# Redesigning an antibody Fv against a toxin

The starting design is an antibody Fv modelled around the target toxin's P65–V69 stretch. Its heavy chain also covers a hydrophobic patch near W47 and reaches the helix bearing I20 and M23.

Target sequence: MAIVFLESAGKHGFTEDDVIHAMTDKRLVRSQFDHSRAAMKADPTLWIGPACDGRLIEVMTYVDPPRDVVVFHCMALRDKFRILMEGERS

Starting design: VH: EVQLVESGGGLVQPGGSLRLSCAASGFTSDFTLDNWVRQAPGKGLEWVGQIIVLGNSKTTHYAESVKGRFTISRDDSKNSLYLQMNSLKTEDTAVYYCARESILSREGPEYWGQGTTVTVSS VL: DIVMTQTPLSLSVTPGQPASISCKSSQSLVKNDGRTLLNWVLQKPGQSPQRLIYELSNRDSGVPDRFSGSGSGTDFTLKISRVEAEDVGVYYCMQDYDWPTFGQGTKLEIK

Structure prediction before any mutation:
């Protein structure tokens, strides 16, 4: 299994280590978060977890079968996603 | 401490059905790549299919030889992987292995069960 | 499907001597990011398969450093620098560039 980081995942100054830390110590994971685009093999998954310094970050991934997980978004957790932490439903 | 144990193999007639189970222990069930691999008697390894689990996202794929007949599923509450085999053929006779890899382990070992034997014979 | 062809299909080696197993793919296994998605799997007698090498040359955890993988985009080699009795079994190359496929296997025996 490989985690593949696109250039867009580094756009907001977070590192690959921050992403792995957040995914390992995730606080929320929500699959089929948005509709897939033509370049994506599956709908995106949203991860919320702490970066290495403890700040909560949002990470977005999609699966590129047979074995890759592509990270295409990472930034400080925005308010629009904080409500998912409190009211996670199914 | 990490274990996979297959069960559910047996003798079945052509056209029949069988469900294999793969019980996992010592894993988190949230983020895995699971494969079913089979080995016909005296033959090499053949990939059967996979399920990628990423939170509540489950994505399945199958070898052409089993597509439409076999279905892979997970029951996360039981930490179990299943292979539902329908419309079985004599060519499906094999030892069936489940294998698992954690998505978050960059160098983590791949784990295999002991295998379960399926015999399709009239 | 990507066809994987191994040679030799059987190999008999005196303990302490090197062994070399060749694998060829019907197309390049190199991804756009530069990774080569070729793996080596060992099945010891009476045991389940185990992965030895992933992504061309990376040893899985616990695999002795006498095992090494190398190759190009279509031609691959597994080398064992000094064969030991515990190395007996069947070695498969496997690609996961696309839906996985295995070579026919190479049986390694001790002379």
């Amino acid at each position: 299994m490989a985690i593949v980081f696109l250039e867009s995942a580094g756009k907001h100054g977070f590192t690959e280590d921050d992403v792995i830390h957040a995914m390992t110590d995730k606080r929320l994971v929500r699959s089929q978060f948005d509709h897939s685009r033509a370049a994506m093999k599956a709908d995106p998954t949203l991860w919320i977890g702490p970066a290495c310094d403890g700040r909560l970050i949002e990470v977005m991934t999609y699966v590129d079968p047979p074995r890759d997980v592509v990270v295409f978004h990472c930034m400080a957790l925005r308010d629009k996603f904080r409500i998912l932490m409190e009211g996670e439903r199914s | 401490e990490v274990q996979l144990v297959e069960s559910g193999g047996g003798l079945v007639q052509p056209g029949g059905s069988l469900r294999l189970s793969c019980a996992a222990s010592g894993f988190t069930s949230d983020f895995t790549l699971d494969n079913w691999v089979r080995q016909a008697p005296g033959k090499g390894l053949e990939w059967v299919g996979q399920i990628i689990v990423l939170g509540n996202s489950k994505t399945t794929h199958y070898a052409e030889s089993v597509k439409g007949r076999f279905t892979i599923s997970r029951d996360d509450s039981k930490n179990s992987l299943y292979l539902q085999m329908n419309s079985l053929k004599t060519e499906d006779t094999a030892v069936y292995y489940c294998a698992r890899e954690s998505i978050l382990s960059r160098e983590g070992p791949e784990y295999w069960g002991q295998g379960t034997t399926v015999t399709v014979s009239s | 499907d990507i066809v994987m062809t191994q040679t030799p299909l059987s190999l008999s080696v005196t303990p302490g001597q090197p062994a070399s197993i060749s694998c060829k793919s019907s197309q390049s296994l190199v991804k756009n990011d530069g990774r080569t998605l070729l793996n080596w799997v060992l099945q010891k007698p009476g045991q389940s398969p185990q992965r030895l090498i992933y992504e061309l040359s990376n040893r899985d955890s616990g695999v002795p450093d006498r095992f090494s993988g190398s190759g190009s985009g279509t031609d691959f080699t597994l080398k064992i620098s000094r064969v030991e009795a515990e190395d007996v079994g069947v070695y498969y190359c496997m690609q996961d560039y696309d839906w996985p496929t295995f070579g026919q296997g190479t049986k390694l025996e001790i002379k």

The effects on binding and the structures described here are computed estimates, still awaiting experimental confirmation. Binder residues carry H: (heavy) or L: (light), while target residues have no prefix; numbering is sequential along each chain. Each round alters the parent sequence, the best design so far.

## H:L54N, H:I103Y and L:K31Q

H:L54 rests on W47 and V69, H:I103 lies against M1 and V69, and L:K31 grazes D64 and D68. What happens when they become asparagine, tyrosine and glutamine?

The variant scores below the parent sequence and has no reliable pose. Polar asparagine may suit the hydrophobic patch poorly, though any of the substitutions could be responsible.

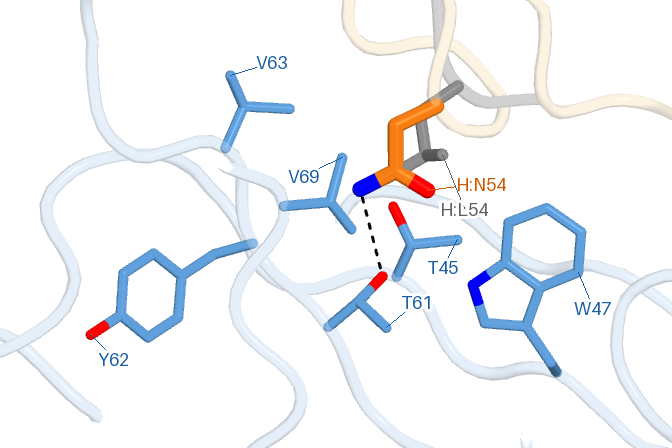
H:L54N, with the old side chain gray, the new one orange, and target residues including W47 and V69 blue. Dashes in these pictures mark polar contacts in a single prediction; only those that persist from model to model count as bonds in the text.

## H:S57D

H:S57 only brushes S31 and T45. Does a negatively charged aspartate matter here?

It is predicted to be tolerated, without displacing the parent sequence. Aspartate settles against S31 and H:R106 gains a salt bridge to D17, but neither brings a clear benefit.

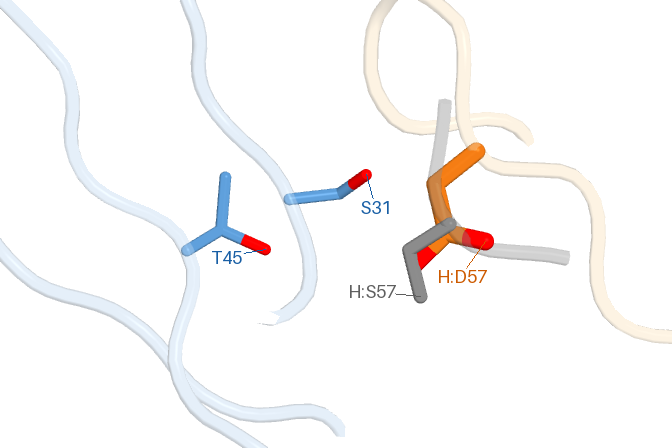
H:S57D beside S31 and T45.

## H:F31Y, H:I103T and L:R35P

H:F31 sits against K26 and W47, H:I103 meets M1 and V69, and L:R35 pairs with D68. How do tyrosine, threonine and proline fare?

Together they are predicted to destabilize the complex greatly, and no dependable pose emerges. Proline cannot keep the salt bridge and may distort its loop, one possible cause.

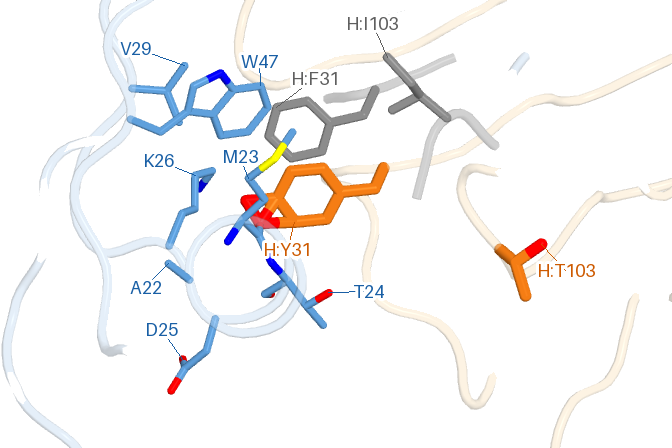
H:F31Y and H:I103T with M23, K26 and W47.

## H:Q50F

H:Q50 leans on P66 and hydrogen-bonds to its backbone. What does phenylalanine do in its place?

The substitution is predicted to be damaging, leaving the pose uncertain. The ring cannot donate that hydrogen bond and may also be too bulky.

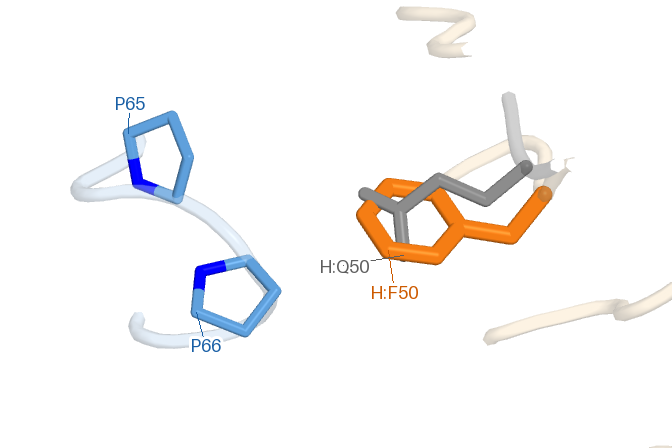
H:Q50F near P65 and P66.

## H:L33Q, H:I52M and L:Y97K

H:L33 contacts M1 and R67, H:I52 rests on V63, and L:Y97 skims P66. What follows from glutamine, methionine and lysine?

The trio is predicted to stabilize the complex and enters the parent sequence. H:Q33 lies against R67 and hydrogen-bonds to its backbone, H:M52 spans V63 and R67, and L:K97 stays peripheral. L:K31 gains a salt bridge to D68, although acidic L:D33 now sits near D68 too, and H:Q50 and H:H61 lose their packing on the prolines. Methionine's flexible reach may help, but its share is not isolated.

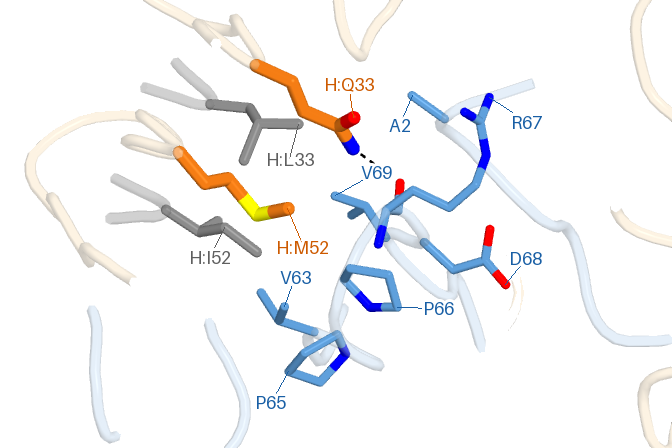
H:L33Q and H:I52M with V63, R67 and V69.

## H:S57D

In this parent sequence, H:S57 grazes just S31. How does aspartate behave now?

The variant scores about level and is not kept. H:D57 finds no lasting contact, suggesting that it faces mostly solvent.

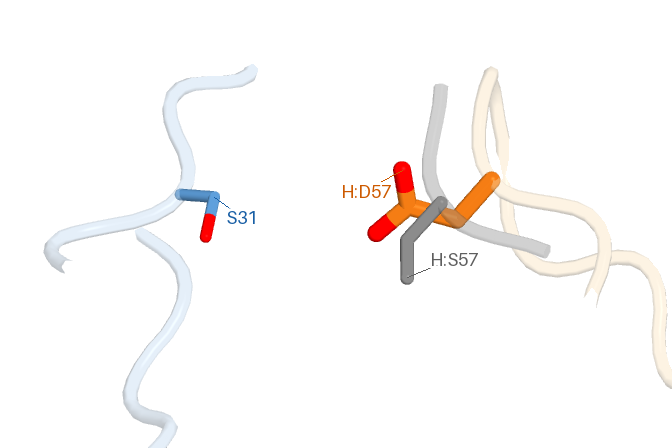
H:S57D with S31.

## H:G55A

H:G55 makes only glancing contact with W47. What does an added methyl group do?

Alanine is predicted to be advantageous and is carried forward. It nestles against K26, V29 and W47, probably filling a small nonpolar gap.

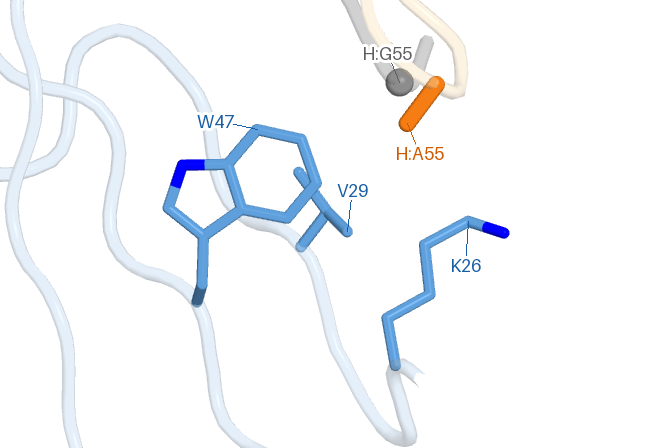
H:G55A beside K26, V29 and W47.

## H:L104V and L:W99F

H:L104 lies on M23 and T24, while L:W99 covers P65 and P66. What if they shrink to valine and phenylalanine?

The pair scores far below the parent sequence. H:V104 meets I3 instead of the helix, and H:R106 loses a salt bridge to E16, while L:F99 still touches both prolines. A looser hold on the helix may contribute, as may the smaller ring.

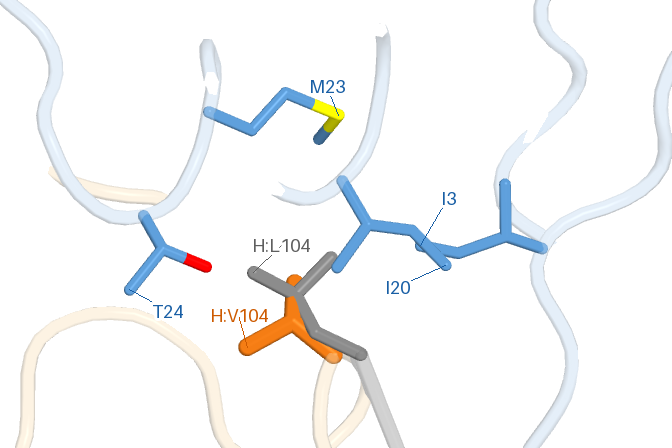
H:L104V with I3, I20, M23 and T24.

## L:R35Y, L:L37I and L:D96N

L:R35 and L:D96 form salt bridges with D68 and R67 respectively; L:L37 has no persistent contact. How does the complex respond to tyrosine at L:35, isoleucine at L:37 and asparagine at L:96?

The set is predicted to be severely damaging, and the binder cannot be placed reliably. Removing two complementary charges is a plausible cause.

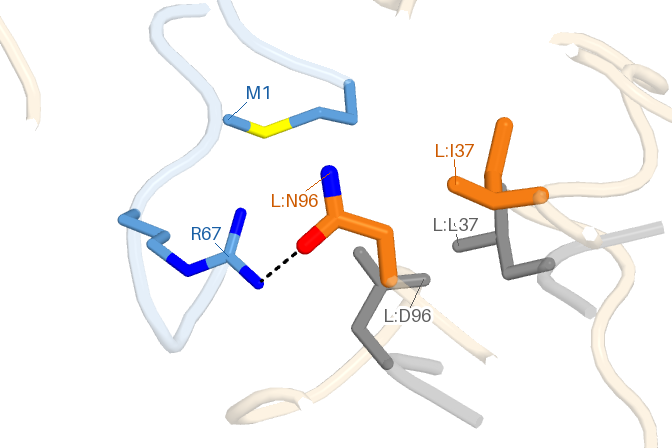
L:D96N and L:L37I with M1 and R67.

## H:L104V, H:R106F and L:R35Y

H:L104 touches M23 and T24, H:R106 lies over I20 and pairs with E16 and D17, and L:R35 pairs with D68. What comes of valine, phenylalanine and tyrosine?

This variant scores far below the parent sequence, with no trustworthy pose. Neutral rings probably cannot replace arginines facing acidic residues, though valine may add to the loss.

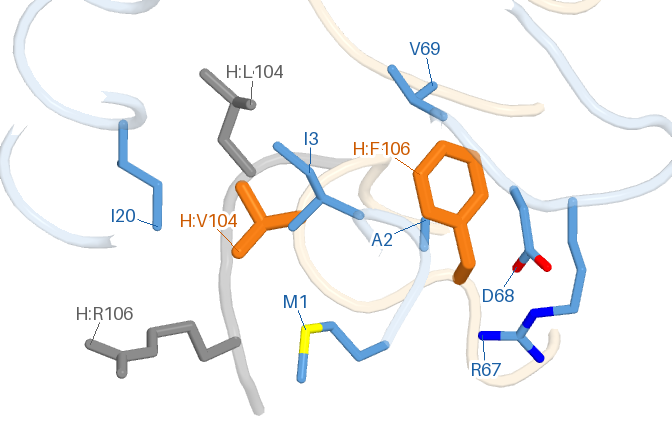
H:R106F and H:L104V, laid onto the earlier design's pose, with M1, I3 and I20.

## H:F31W and L:W99L

H:F31 contacts M23, K26 and W47, and L:W99 covers P65 and P66. What if the first grows to tryptophan while the second becomes leucine?

The combination is predicted to destabilize the complex strongly. H:W31 keeps K26 and W47 and hydrogen-bonds to the M23 backbone, while L:K31 and L:D96 also gain hydrogen bonds. However, L:L99 loses steady contact, so uncovering the prolines may outweigh those gains.

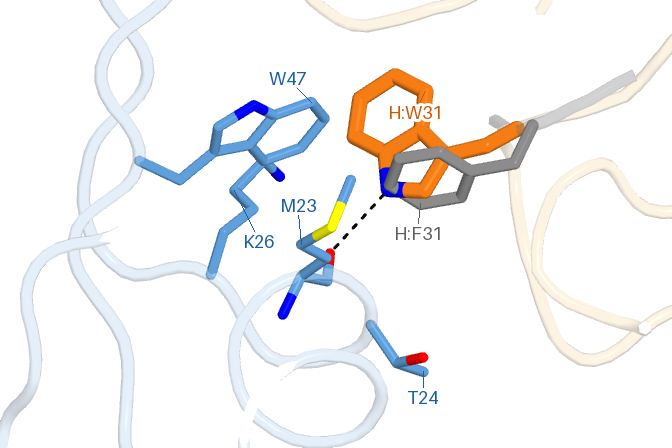
H:F31W near M23, K26 and W47.

## H:M52Y

H:M52 stretches across V63 and R67. How does tyrosine compare?

It scores below the parent sequence. Tyrosine keeps both contacts, adds V69 and hydrogen-bonds to the R67 backbone, so the contacts do not explain the result. Perhaps a rigid ring fits less comfortably.

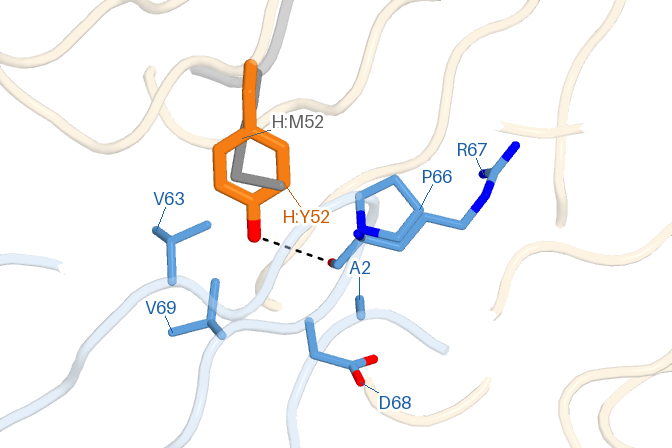
H:M52Y with V63, R67 and V69.

## H:F31W and L:K97D

H:F31 sits among M23, K26 and W47, while L:K97 brushes P65 and P66. What do a larger ring and a charge reversal bring?

They are predicted to be highly damaging, and the pose is unresolved. Tryptophan may crowd its site, or aspartate may disturb an already acidic loop.

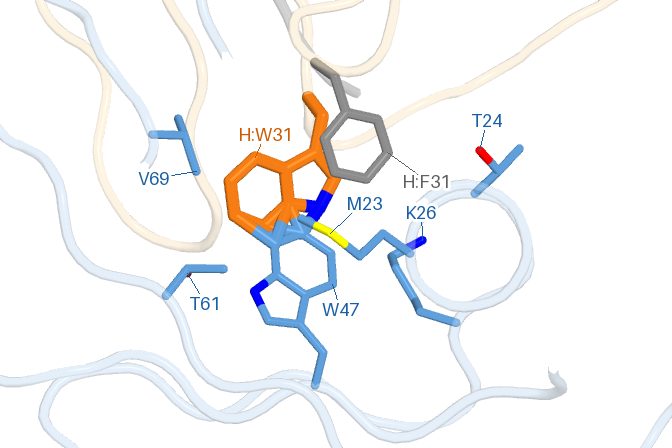
H:F31W with M23, K26, W47 and V69.

## H:L54Y, L:D96S and L:K97N

H:L54 rests on W47 and V69, L:D96 pairs with R67, and L:K97 skims the prolines. Where do tyrosine, serine and asparagine lead?

The result scores far below the parent sequence. In a shifted pose, H:Y54 adds V63 and hydrogen bonds to T45 and T61, L:S96 touches M1 and makes a backbone hydrogen bond to R67, and L:N97 loses contact. The missing salt bridge, along with lost packing at H:Q33, H:M52 and H:I103, may cost more than the new bonds return.

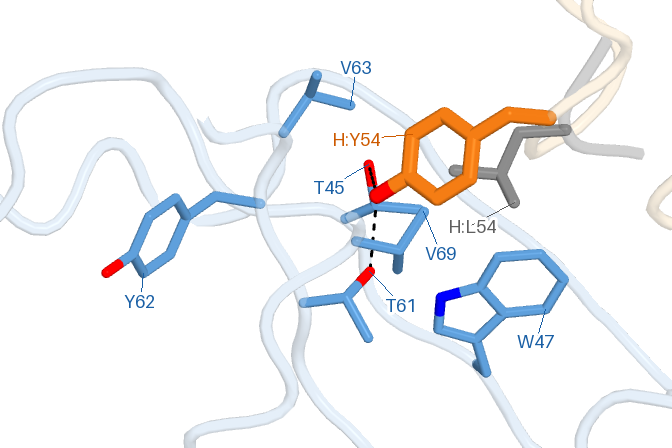
H:L54Y among T45, W47, T61 and V69.

## H:M52I, L:K31I and L:W99F

H:M52 meets V63 and R67, L:K31 pairs with D64 and D68, and L:W99 covers both prolines. What is the effect of two isoleucines and a phenylalanine?

They are predicted to destabilize the complex. The binder shifts: H:I52 meets M1 and R67, L:I31 only grazes A2 and V4, and L:F99 moves onto P66 and R67. Despite new contacts elsewhere, losing lysine's salt bridges and some heavy-chain packing on W47 and V69 likely contributes.

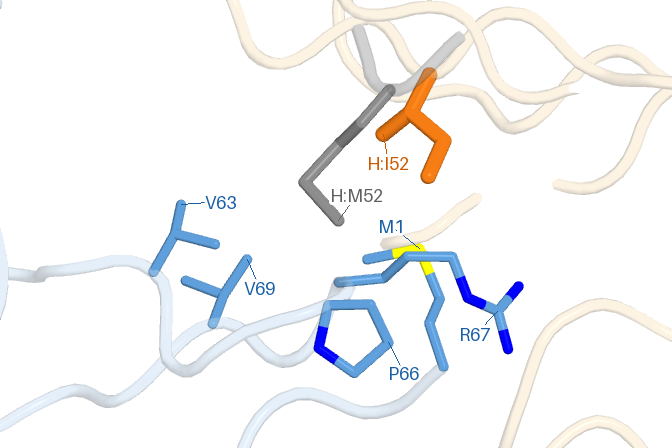
H:M52I with M1, V63 and R67.

## L:D98S

L:D98 lightly touches P66. Does swapping it for a neutral serine make a difference?

Serine is predicted to be tolerated, and the parent sequence stays. The contact remains faint, suggesting that this charge matters little.

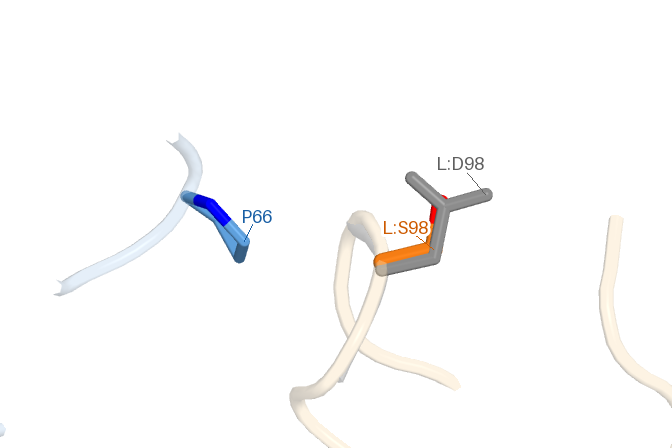
L:D98S near P66.

## H:Q33L and H:S57D

H:Q33 lies against R67 and hydrogen-bonds to its backbone, while H:S57 has no steady partner. What happens with leucine restored at H:33 and aspartate at H:57?

The pair scores above the parent sequence and replaces it. H:L33 keeps the R67 packing without the hydrogen bond, and H:D57 brushes S31. Elsewhere, H:M52 reaches V69, H:R106 meets M1, and H:I103 forms a backbone-to-backbone hydrogen bond with I3. Since H:S57D alone is neutral in earlier backgrounds, leucine may be what improves the seating, though a joint effect is possible.

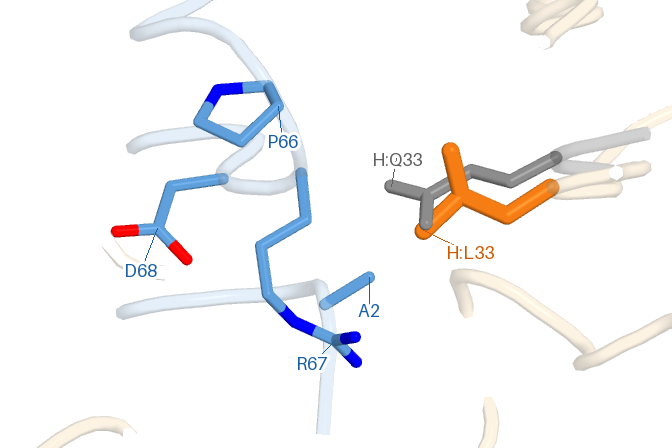
H:Q33L with A2, P66 and R67.

## H:F31Y and H:M52R

H:F31 touches M23, K26 and W47, and H:M52 spans V63, R67 and V69. How do tyrosine and arginine perform?

They are predicted to be tolerated but are not adopted. H:Y31 hydrogen-bonds to the M23 backbone and gives up K26, while H:R52 keeps only V63. Gains and losses may cancel.

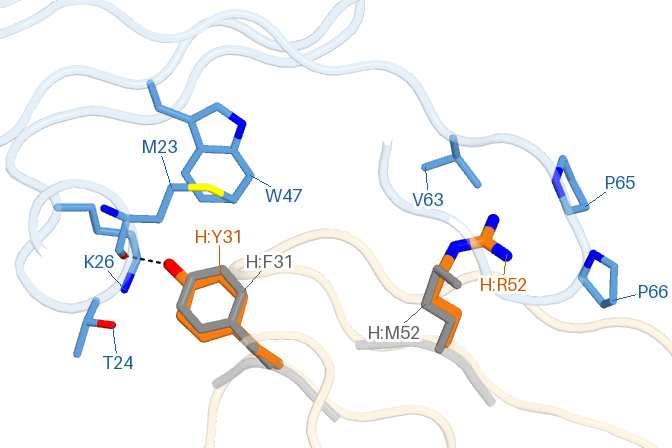
H:F31Y and H:M52R with M23, W47 and V63.

## The resulting design

The best design carries H:I52M, H:G55A, H:S57D and L:Y97K. It scores far above the start, and its interface is predicted with moderate confidence.

Final sequence: VH: EVQLVESGGGLVQPGGSLRLSCAASGFTSDFTLDNWVRQAPGKGLEWVGQIMVLANDKTTHYAESVKGRFTISRDDSKNSLYLQMNSLKTEDTAVYYCARESILSREGPEYWGQGTTVTVSS VL: DIVMTQTPLSLSVTPGQPASISCKSSQSLVKNDGRTLLNWVLQKPGQSPQRLIYELSNRDSGVPDRFSGSGSGTDFTLKISRVEAEDVGVYYCMQDKDWPTFGQGTKLEIK

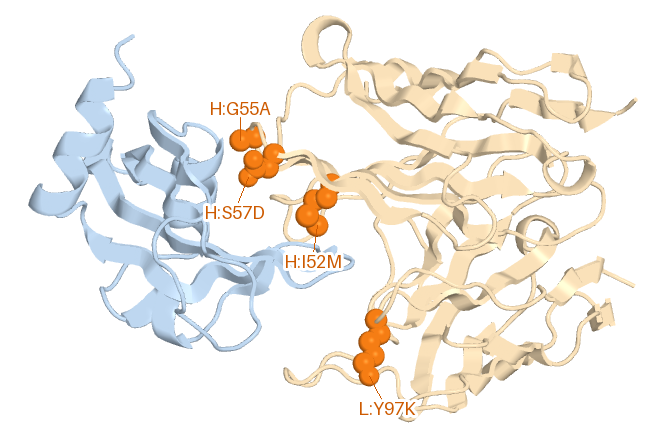
The whole final complex, with the target pale blue, the binder pale orange and side chains that differ from the start as orange spheres.

The predictions favor closely fitting nonpolar side chains against W47, V63, V69 and the stalk of R67: phenylalanine at H:31, leucine at H:33 and H:54, methionine at H:52 and alanine at H:55. Only the alanine's benefit is isolated. They also favor keeping H:L104 on the helix, H:I103 on V69, L:W99 over the prolines and H:Q50 bonded to P66.

Complementary charges surround this core in the model. H:E101 and L:D96 hold R67, H:D30 faces K26, L:K31 and L:R35 face D68, and H:R106 faces E16 and D17. Peripheral H:57 and L:98 accept either serine or aspartate.

The predictions argue against rings at H:50 and H:52. Combined substitutions also warn, less directly, against removing salt bridges, shrinking H:L104 or L:W99, and placing tryptophan at H:31.